# Nanobody design review: a Verrucomicrobiota Fe-S metabolism protein

The target was the Fe-S metabolism associated domain-containing protein from Verrucomicrobiota.

Target sequence (possibly a single domain): MSLDEKQQSLIDDLNIIHDPHERLNAVVSRGHVLKLEDAHKVEANLVPGCVSRVWLHGELVERRTRFICDAESPMVKGLAALLCELYSDADPAEAAVVEPRVWEACGFTKMLSPTRLNGLANMRHGIRAMASQFITSNSSH

Starting nanobody, numbered sequentially along the chain: DVQLQASGGGSVQAGGSLRLSCVASQNTSDLLLIGWYRQVPGSQRERVALILLGIIFYAGSVEGRFTISRDNAKNSIYLQMNNLKPEDSAVYYCRAGRNRFYWGQGTQVTVSS

Co-folded model of the target and the binder:
Amino acid sequence: MSLDEKQQSLIDDLNIIHDPHERLNAVVSRGHVLKLEDAHKVEANLVPGCVSRVWLHGELVERRTRFICDAESPMVKGLAALLCELYSDADPAEAAVVEPRVWEACGFTKMLSPTRLNGLANMRHGIRAMASQFITSNSSH
Amino acid sequence: DVQLQASGGGSVQAGGSLRLSCVASQNTSDLLLIGWYRQVPGSQRERVALILLGIIFYAGSVEGRFTISRDNAKNSIYLQMNNLKPEDSAVYYCRAGRNRFYWGQGTQVTVSS
């Protein structure tokens, strides 16, 4: 399954919830109960531009991406987890170029503050940068 | 990775009940989606009952008759099927996932009139 197909499947599943407000509330509520694994909560992993702290770590496992995150805010944690889940277990080349459509397609863009949208954009930038480095590592045996 | 084992299918007369079980090899408490689908030969799989982001959805044809539930301590989900109709005859599949989605093996449900 390509990353673009995976993203479309995620969008289709989320849109089973017809109301975008209910959809976003569901993501936020998941953030309250998520138990995210070790996100390497160190200063070097902090995502810039977030009001509350967000950590992002990426690695390559058997030539596939693995992104791990955590956040202080449950709303941010829920959104960050979706983004990391989307870009995890992917070809680094796809993770570097496929952009997140999910926020607009699920109606979240109009409901999120500029600060939160900027934080998500900074997370995507970090994912893109790490995925680009993984392409180099993946091809240099 | 994640293995899903579905069981509890069988033959029953119309008006009867069955309970399907699906056991996951991993913790199910933080999954994005977990639920039940069904398929008759020659058709695509259709959604029956889902827990999506903690919200429960039923297909209109089963609402009020089927109940989805989960036991996180046992990594299991259940489908209680009451007042079964011949139209409910199908292979039932459980589905679960977070960053990758998995399907269980099908379990046959046959409802005779």

Every structure and outcome here was computed, and none was measured.

## CDR2 and its neighboring loops

The first variant, L53->Y/N99->G/F101->Y, was expected to weaken the complex greatly relative to its parent, the best design so far and at this point the starting nanobody. In the parent, L53 of CDR2 lay against target L14, A26 and R30. In CDR3, N99 touched target E85 and hydrogen-bonded through its backbone to target K6, while F101 grazed target D13. The variant could not be placed reliably on the target, and no single mutation could be blamed.

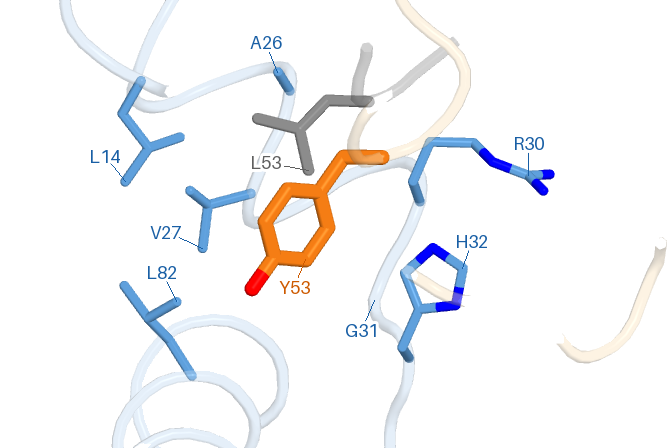
L53->Y near target L14, A26, V27, R30 and L82, with the old side chain in gray, the new one in orange and target residues in blue. Throughout, dashed lines are the polar contacts of just the one model drawn; the discussion ignores those that don't recur across predictions.

The L50->N variant's predicted affinity was far lower than the parent's. L50, in CDR2, had only brushed target I16, yet with asparagine there the model found no dependable binding position. So light a contact hardly explained the loss. The leucine may also have supported the nanobody's own binding surface in a way that a polar amide could not.

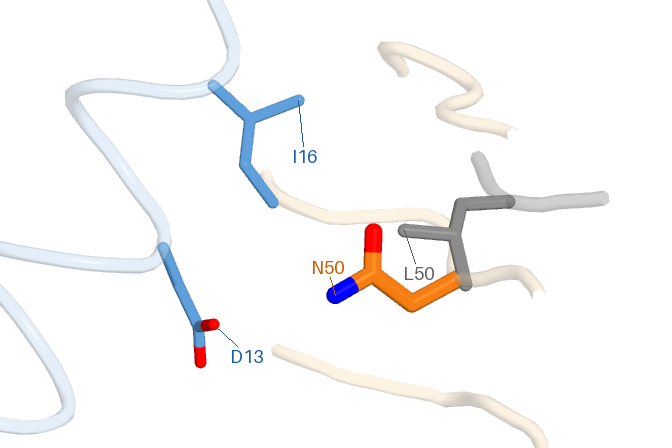
L50->N with target D13 and I16.

The L32->M variant's modelled grip was looser than before. In CDR1, leucine had just reached target L10, R30 and L82. Methionine pressed more firmly against L10 and R30, and binder L53 gained contact with target V27. This extra packing did not account for the decline, and the starting design remained the parent.

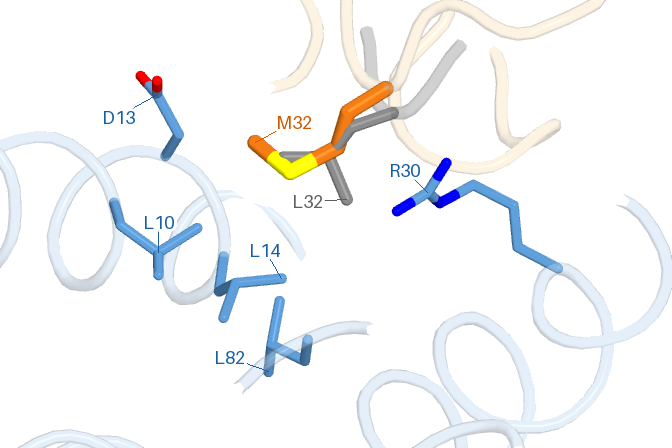
L32->M among target L10, D13, L14, R30 and L82.

L53->Y/F57->G/F101->Y favored binding in the prediction, and this variant became the parent. Y53 kept the leucine's contacts with target L14, A26 and R30 and added a hydrogen bond to target E85, which Y101 also bonded. Tyrosine suits such a site, with a ring for the nonpolar surface and a hydroxyl for the carboxylate. In CDR2, G57 only skimmed target I16 and I17, where phenylalanine had rested.

The nanobody also shifted on the target. Framework Y37 gained a hydrogen bond to target D13, and framework R47 traded its packing against target I16 for hydrogen bonding to target S9. Binder D30 lost its backbone bond to target R30, and binder R98 was no longer near that like-charged residue. The same tyrosines had been in the first variant, so removing F57, keeping N99, or both probably made the difference.

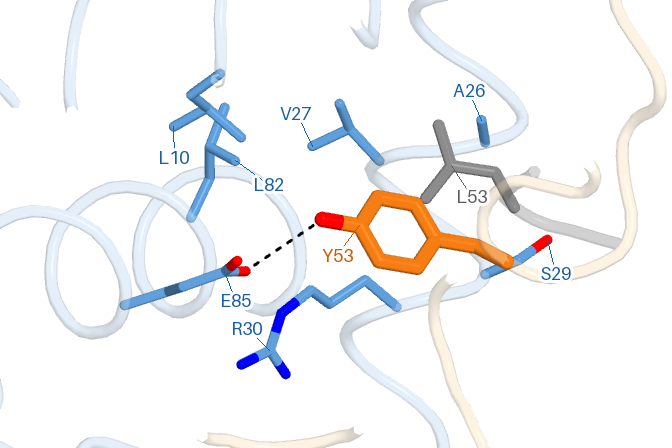
L53->Y with target L10, A26, V27, S29, R30, L82 and E85.

## Contacts around target D89, E22 and D13

R100->K was expected to leave the strength of the complex about unchanged, and it was not kept. This CDR3 arginine had formed a salt bridge with target D89, whereas lysine held no lasting contact despite its matching charge. The bridge therefore seemed to contribute little, as is common for ion pairs exposed to water.

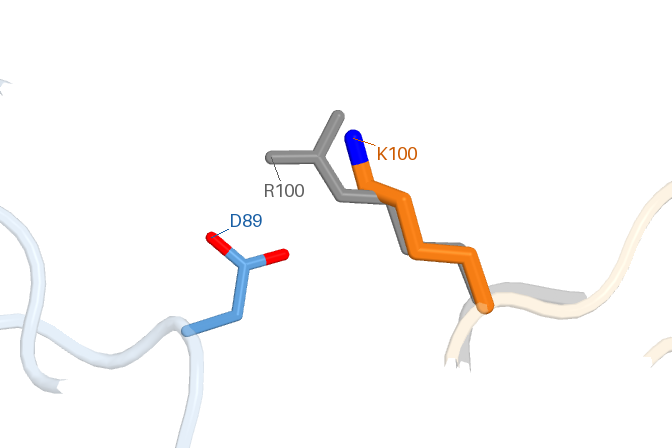
R100->K beside target D89.

For T28->I/I55->R/G57->Y, computed affinity fell far below the parent's. Position 28, in CDR1, stayed clear of the target with either residue. In CDR2, I55 had touched target I17 and A26, while R55 lay along N25 and A26 and hydrogen-bonded to S29. Y57 put a ring back against target I16 and I17. Binder R95 gained a bond to target S9, but R47 lost its hold on that residue, and the backbone of binder Y58 let go of target H18. Bulk at 57 may have disturbed the shifted pose, though the combination could not prove it.

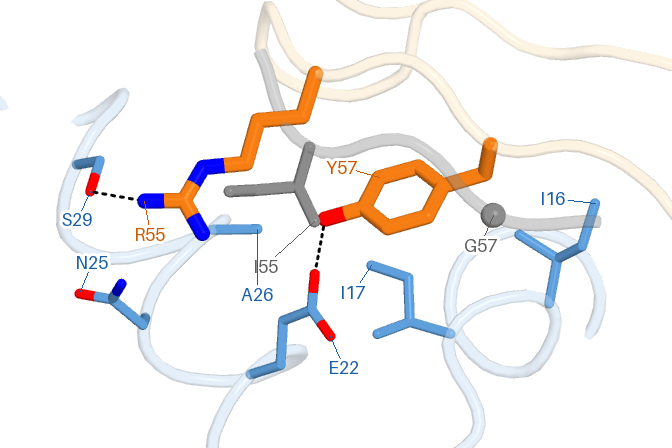
I55->R and G57->Y with target I16, I17, E22, N25, A26 and S29.

With I55->R alone, the predicted grip was tighter than before, and the mutation was carried forward. Arginine gave up the isoleucine's contact with target I17, stayed against A26, reached N25 and formed a salt bridge with E22. Its long chain could apparently cover the helix surface while delivering a positive charge to the glutamate. This pointed to T28->I, G57->Y or their interplay with R55 as the source of the preceding loss.

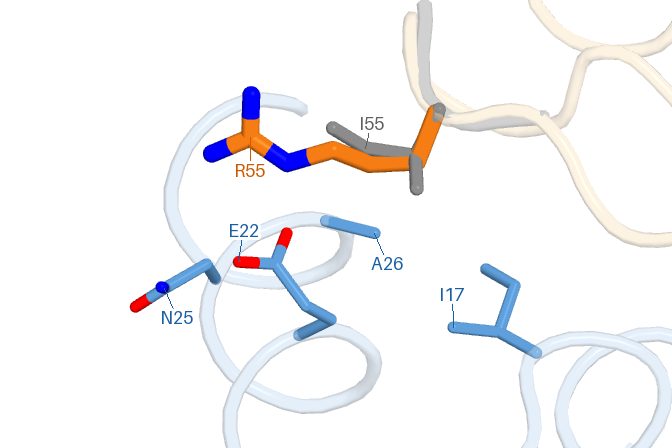
I55->R with target I17, E22, N25 and A26.

L33->V, in CDR1, disfavored binding in the model and was dropped. Leucine and valine both made only marginal contact with target D13, so the differences lay elsewhere. Binder Y53 and Y101 lost their hydrogen bonds to target E85, Y58 lost its bond to target H18, and binder R98 came close to the like-charged target R30. New contacts from binder L52 to target I17 and from R95 to target S9 did not compensate. The shorter, β-branched valine may have altered how the surrounding loops sat.

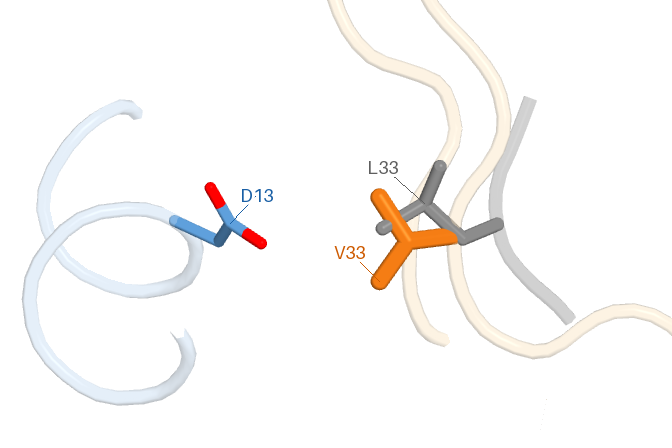
L33->V beside target D13.

## CDR3 and the target surface near V33 and E85

R98->G was expected to weaken the complex, and the parent stood. The arginine had only grazed target V33, and glycine made no persistent contact, although binder L32 now touched target E85. So small a contact was an unlikely cause. Glycine, directly after the binder's G97, may instead have made CDR3 too flexible.

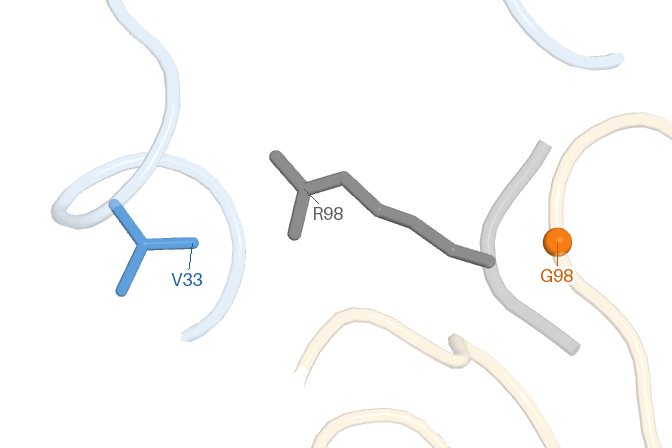
R98->G near target V33.

The G97->Y variant's predicted affinity was about the same as the parent's, and it was not adopted. Glycine had been out of contact, whereas tyrosine leaned on target K6 and hydrogen-bonded to it and to the backbone of target E85. Binder N99 also bonded to K6, and Y101 reached target M1. Against that, R47 lost its hydrogen bonding to target S9, Y53 left target L82, and binder R100 approached the positive target R64. The gains and losses appeared to cancel.

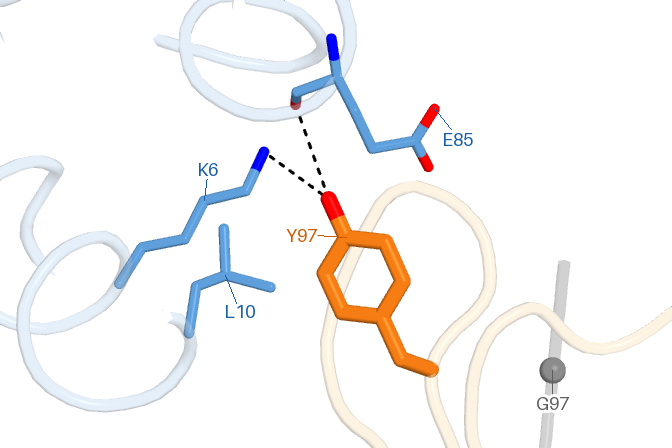
G97->Y with target K6, L10 and E85.

The R98->S variant's computed grip was neither clearly tighter nor looser, so R98 stayed. Serine swapped a faint contact with target V33 for an equally faint one with target E85. Position 98 thus seemed to need neither length nor charge, which supported the idea that glycine's cost had come from the backbone.

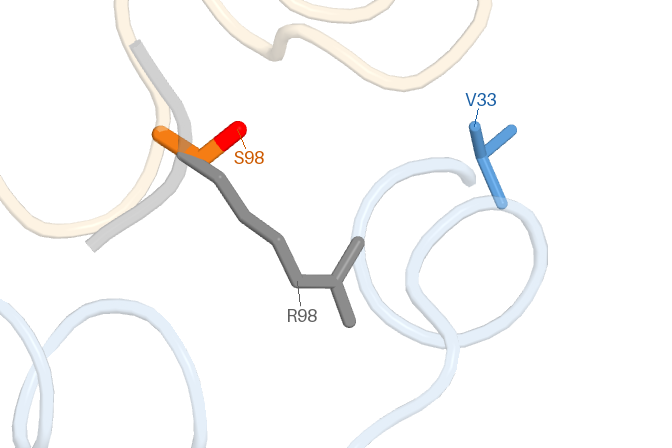
R98->S near target V33.

## CDR1 and CDR2 around target R30

L32->Y/L50->G/Y101->P was predicted to disfavor binding strongly. In the parent, L32 rested on target R30, L50 covered target D13 and I16, and Y101 hydrogen-bonded to target E85. The variant had no trustworthy pose. Each mutation was a plausible cause: tyrosine added bulk, glycine removed a nonpolar side chain, and proline removed a hydroxyl while constraining the backbone. Their effects could not be separated.

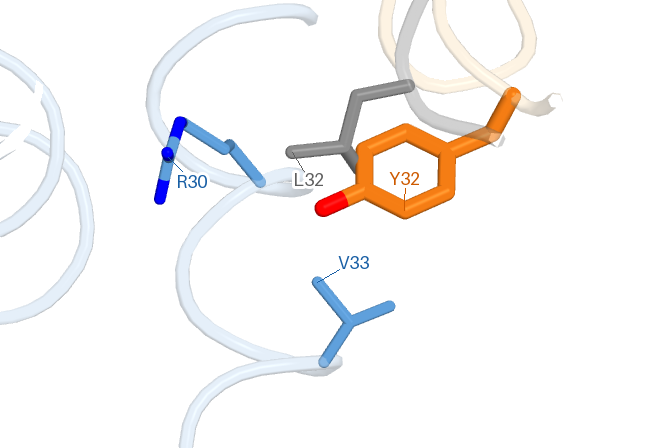
L32->Y, with the variant laid onto the parent's pose, near target R30 and V33.

Y53->F was expected to weaken the complex and was set aside. Phenylalanine preserved the ring's contacts with target L14, A26, V27, R30 and L82. However, the hydrogen bond to target E85 disappeared, as did one from the residue's backbone to target S29. Since the two side chains differ only by a hydroxyl, this was good evidence that the link to E85 mattered.

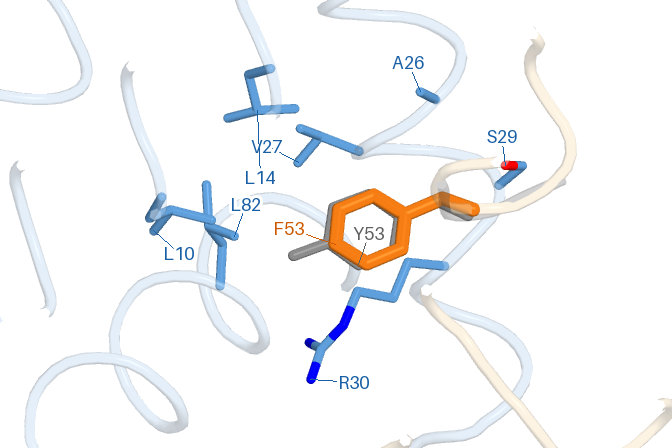
Y53->F among target L10, L14, A26, V27, S29, R30 and L82.

The L31->F variant's modelled affinity was higher than the parent's, and it became the new parent. Neither residue at this CDR1 position held a contact with the target, so the interface offered no explanation. The larger ring may have steadied the loop within the nanobody.

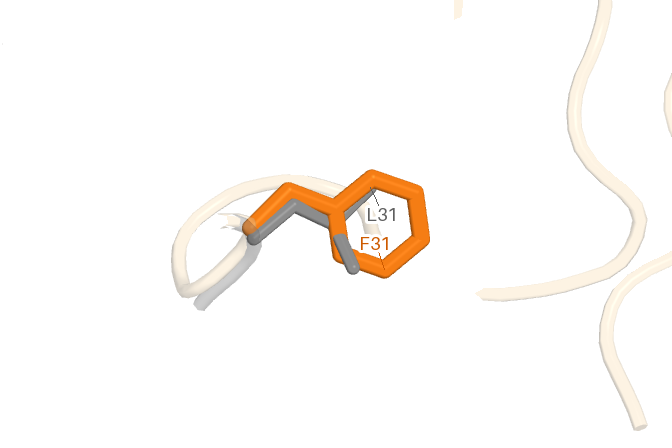
L31->F, with no target residue close enough to be drawn.

D30->N left the predicted grip much as before and was not retained. This CDR1 position had lost its bond to target R30 when the pose shifted, and neither aspartate nor asparagine now engaged the target. Its negative charge appeared dispensable.

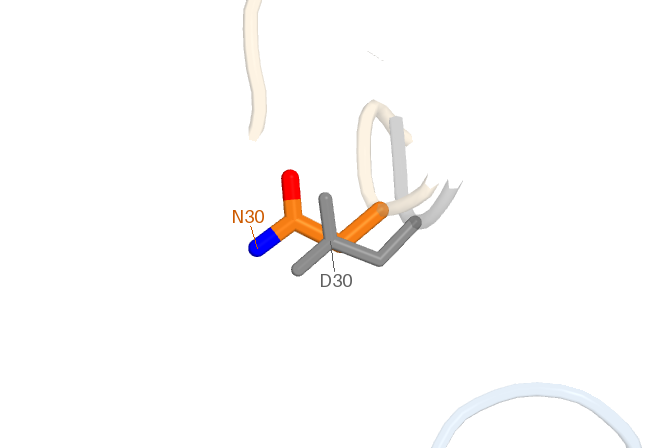
D30->N, with no target residue near enough to appear.

## CDR2 across the target helices

L50->G/L52->V/R55->H, all within CDR2, disfavored binding in the calculation and was not kept. G50 lost the leucine's packing against target D13 and scarcely reached I16. V52 retained contact with target D13 and L14 and added I17. R55 had bridged to target E22, bonded to S29 and lain along N25 and A26, while H55 touched I17, E22 and A26 and offered E22 only a hydrogen bond. Binder R98 gained a salt bridge with target E85, but Y53 lost its bond to that residue and R47 released target S9. Thinner packing and the loss of charge at 55 were both reasonable suspects, though neither was isolated.

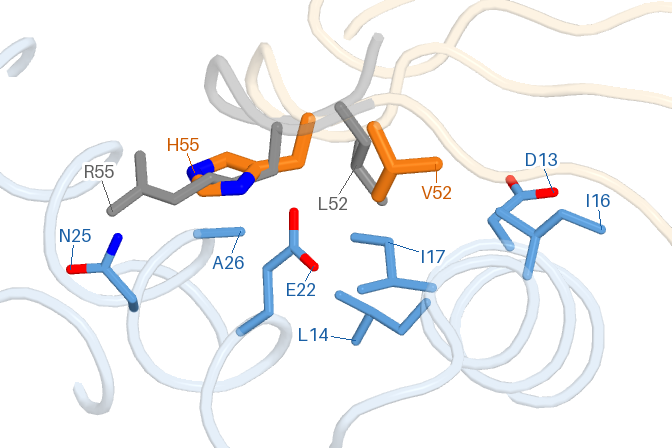
R55->H and L52->V with target D13, L14, I16, I17, E22, N25 and A26.

The reversion Y53->L was expected to weaken the complex greatly. Leucine still touched target L14, A26, V27 and R30, but it reached neither L82 nor E85. Binder R47 and Y58 lost their bonds to target S9 and H18, respectively. Meanwhile, binder D30 regained its backbone bond to target R30, and L32 and L33 settled against target L10 and D13, partly recalling the starting arrangement. The loss was larger than with phenylalanine, suggesting that the ring helped hold the pose in addition to carrying the hydroxyl. Y53 was retained.

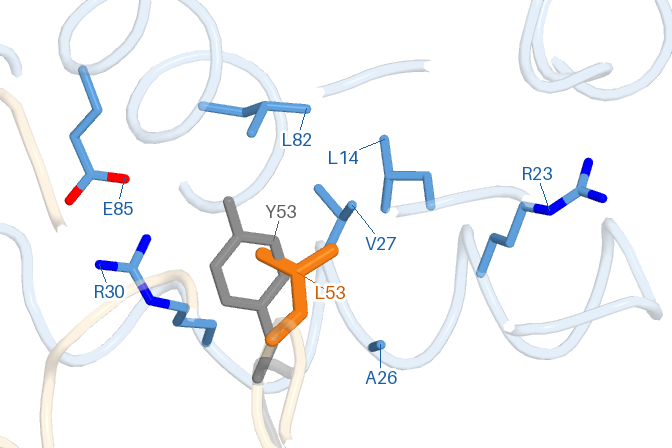
Y53->L with target L14, R23, A26, V27, R30, L82 and E85.

The Y53->F/G57->Y/R100->E variant's predicted affinity was far lower than the parent's, and no reliable complex emerged. The mutations removed the hydroxyl that had bonded to target E85, returned bulk beside target I16 and I17, and put an acid where arginine had paired with target D89. Y53->F had already been unfavorable alone. Crowding at 57 and repulsion at 100 may have added to it, but their shares remained unknown.

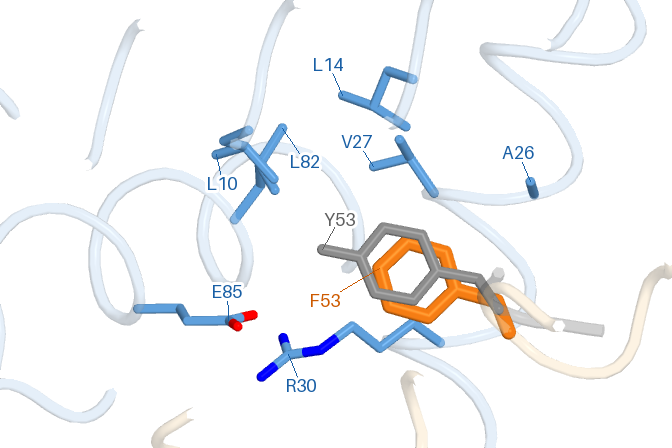
Y53->F with target L10, L14, A26, V27, R30, L82 and E85.

## The complete interface

The best design overall carried L31->F/L53->Y/I55->R/F57->G/F101->Y. It was predicted to bind far better than the starting nanobody, with a confidently modelled interface.

Final sequence: DVQLQASGGGSVQAGGSLRLSCVASQNTSDFLLIGWYRQVPGSQRERVALILYGRIGYAGSVEGRFTISRDNAKNSIYLQMNNLKPEDSAVYYCRAGRNRYYWGQGTQVTVSS

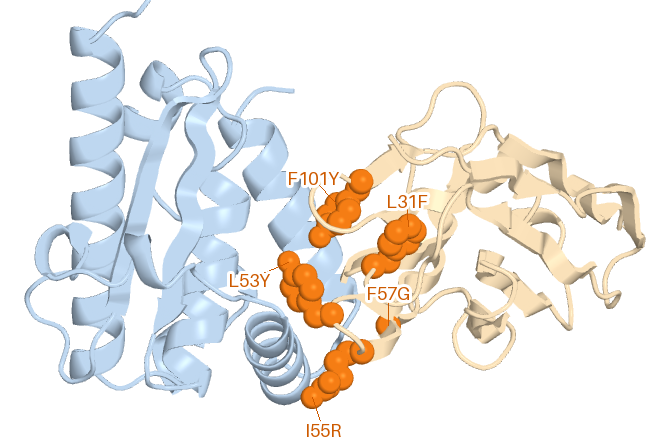
The whole final complex, with the target in pale blue, the binder in pale orange and the side chains that differ from the start as orange spheres.

The predictions favored an interface built around CDR2. The clearest preference was for tyrosine at binder position 53, with its ring against target L14, A26, V27, R30 and L82 and its hydroxyl bonded to E85. At 55 they favored a long, positive arginine that paired with target E22, lay along N25 and A26 and bonded to S29. Binder L50 and L52 supplied nonpolar cover over target D13, L14 and I16, and L32 rested on target R30. Phenylalanine at 31 helped without touching the target.

Polar groups met the target's other acidic residues. Target D13 took a hydrogen bond from binder Y37 and salt bridges from R47 and R95, with R47 also engaging target D12 and S9. Binder Y101 bonded to target E85, and the backbone of Y58 to target H18. These contacts were never tested by a lone mutation, so their individual worth remained uncertain. The bridge from binder R100 to target D89 appeared optional, and the binder tolerated N30, Y97 and S98 without clear gain.

The predictions argued against phenylalanine or leucine at 53, asparagine at 50, methionine at 32, valine at 33 and glycine at 98. Glycine at 50 and tyrosine at 57 also merited caution, although both were seen only in combinations. Added contacts were often no help, and in the shifted pose the models favored keeping nonpolar packing together with the polar links to target E85, E22 and D13.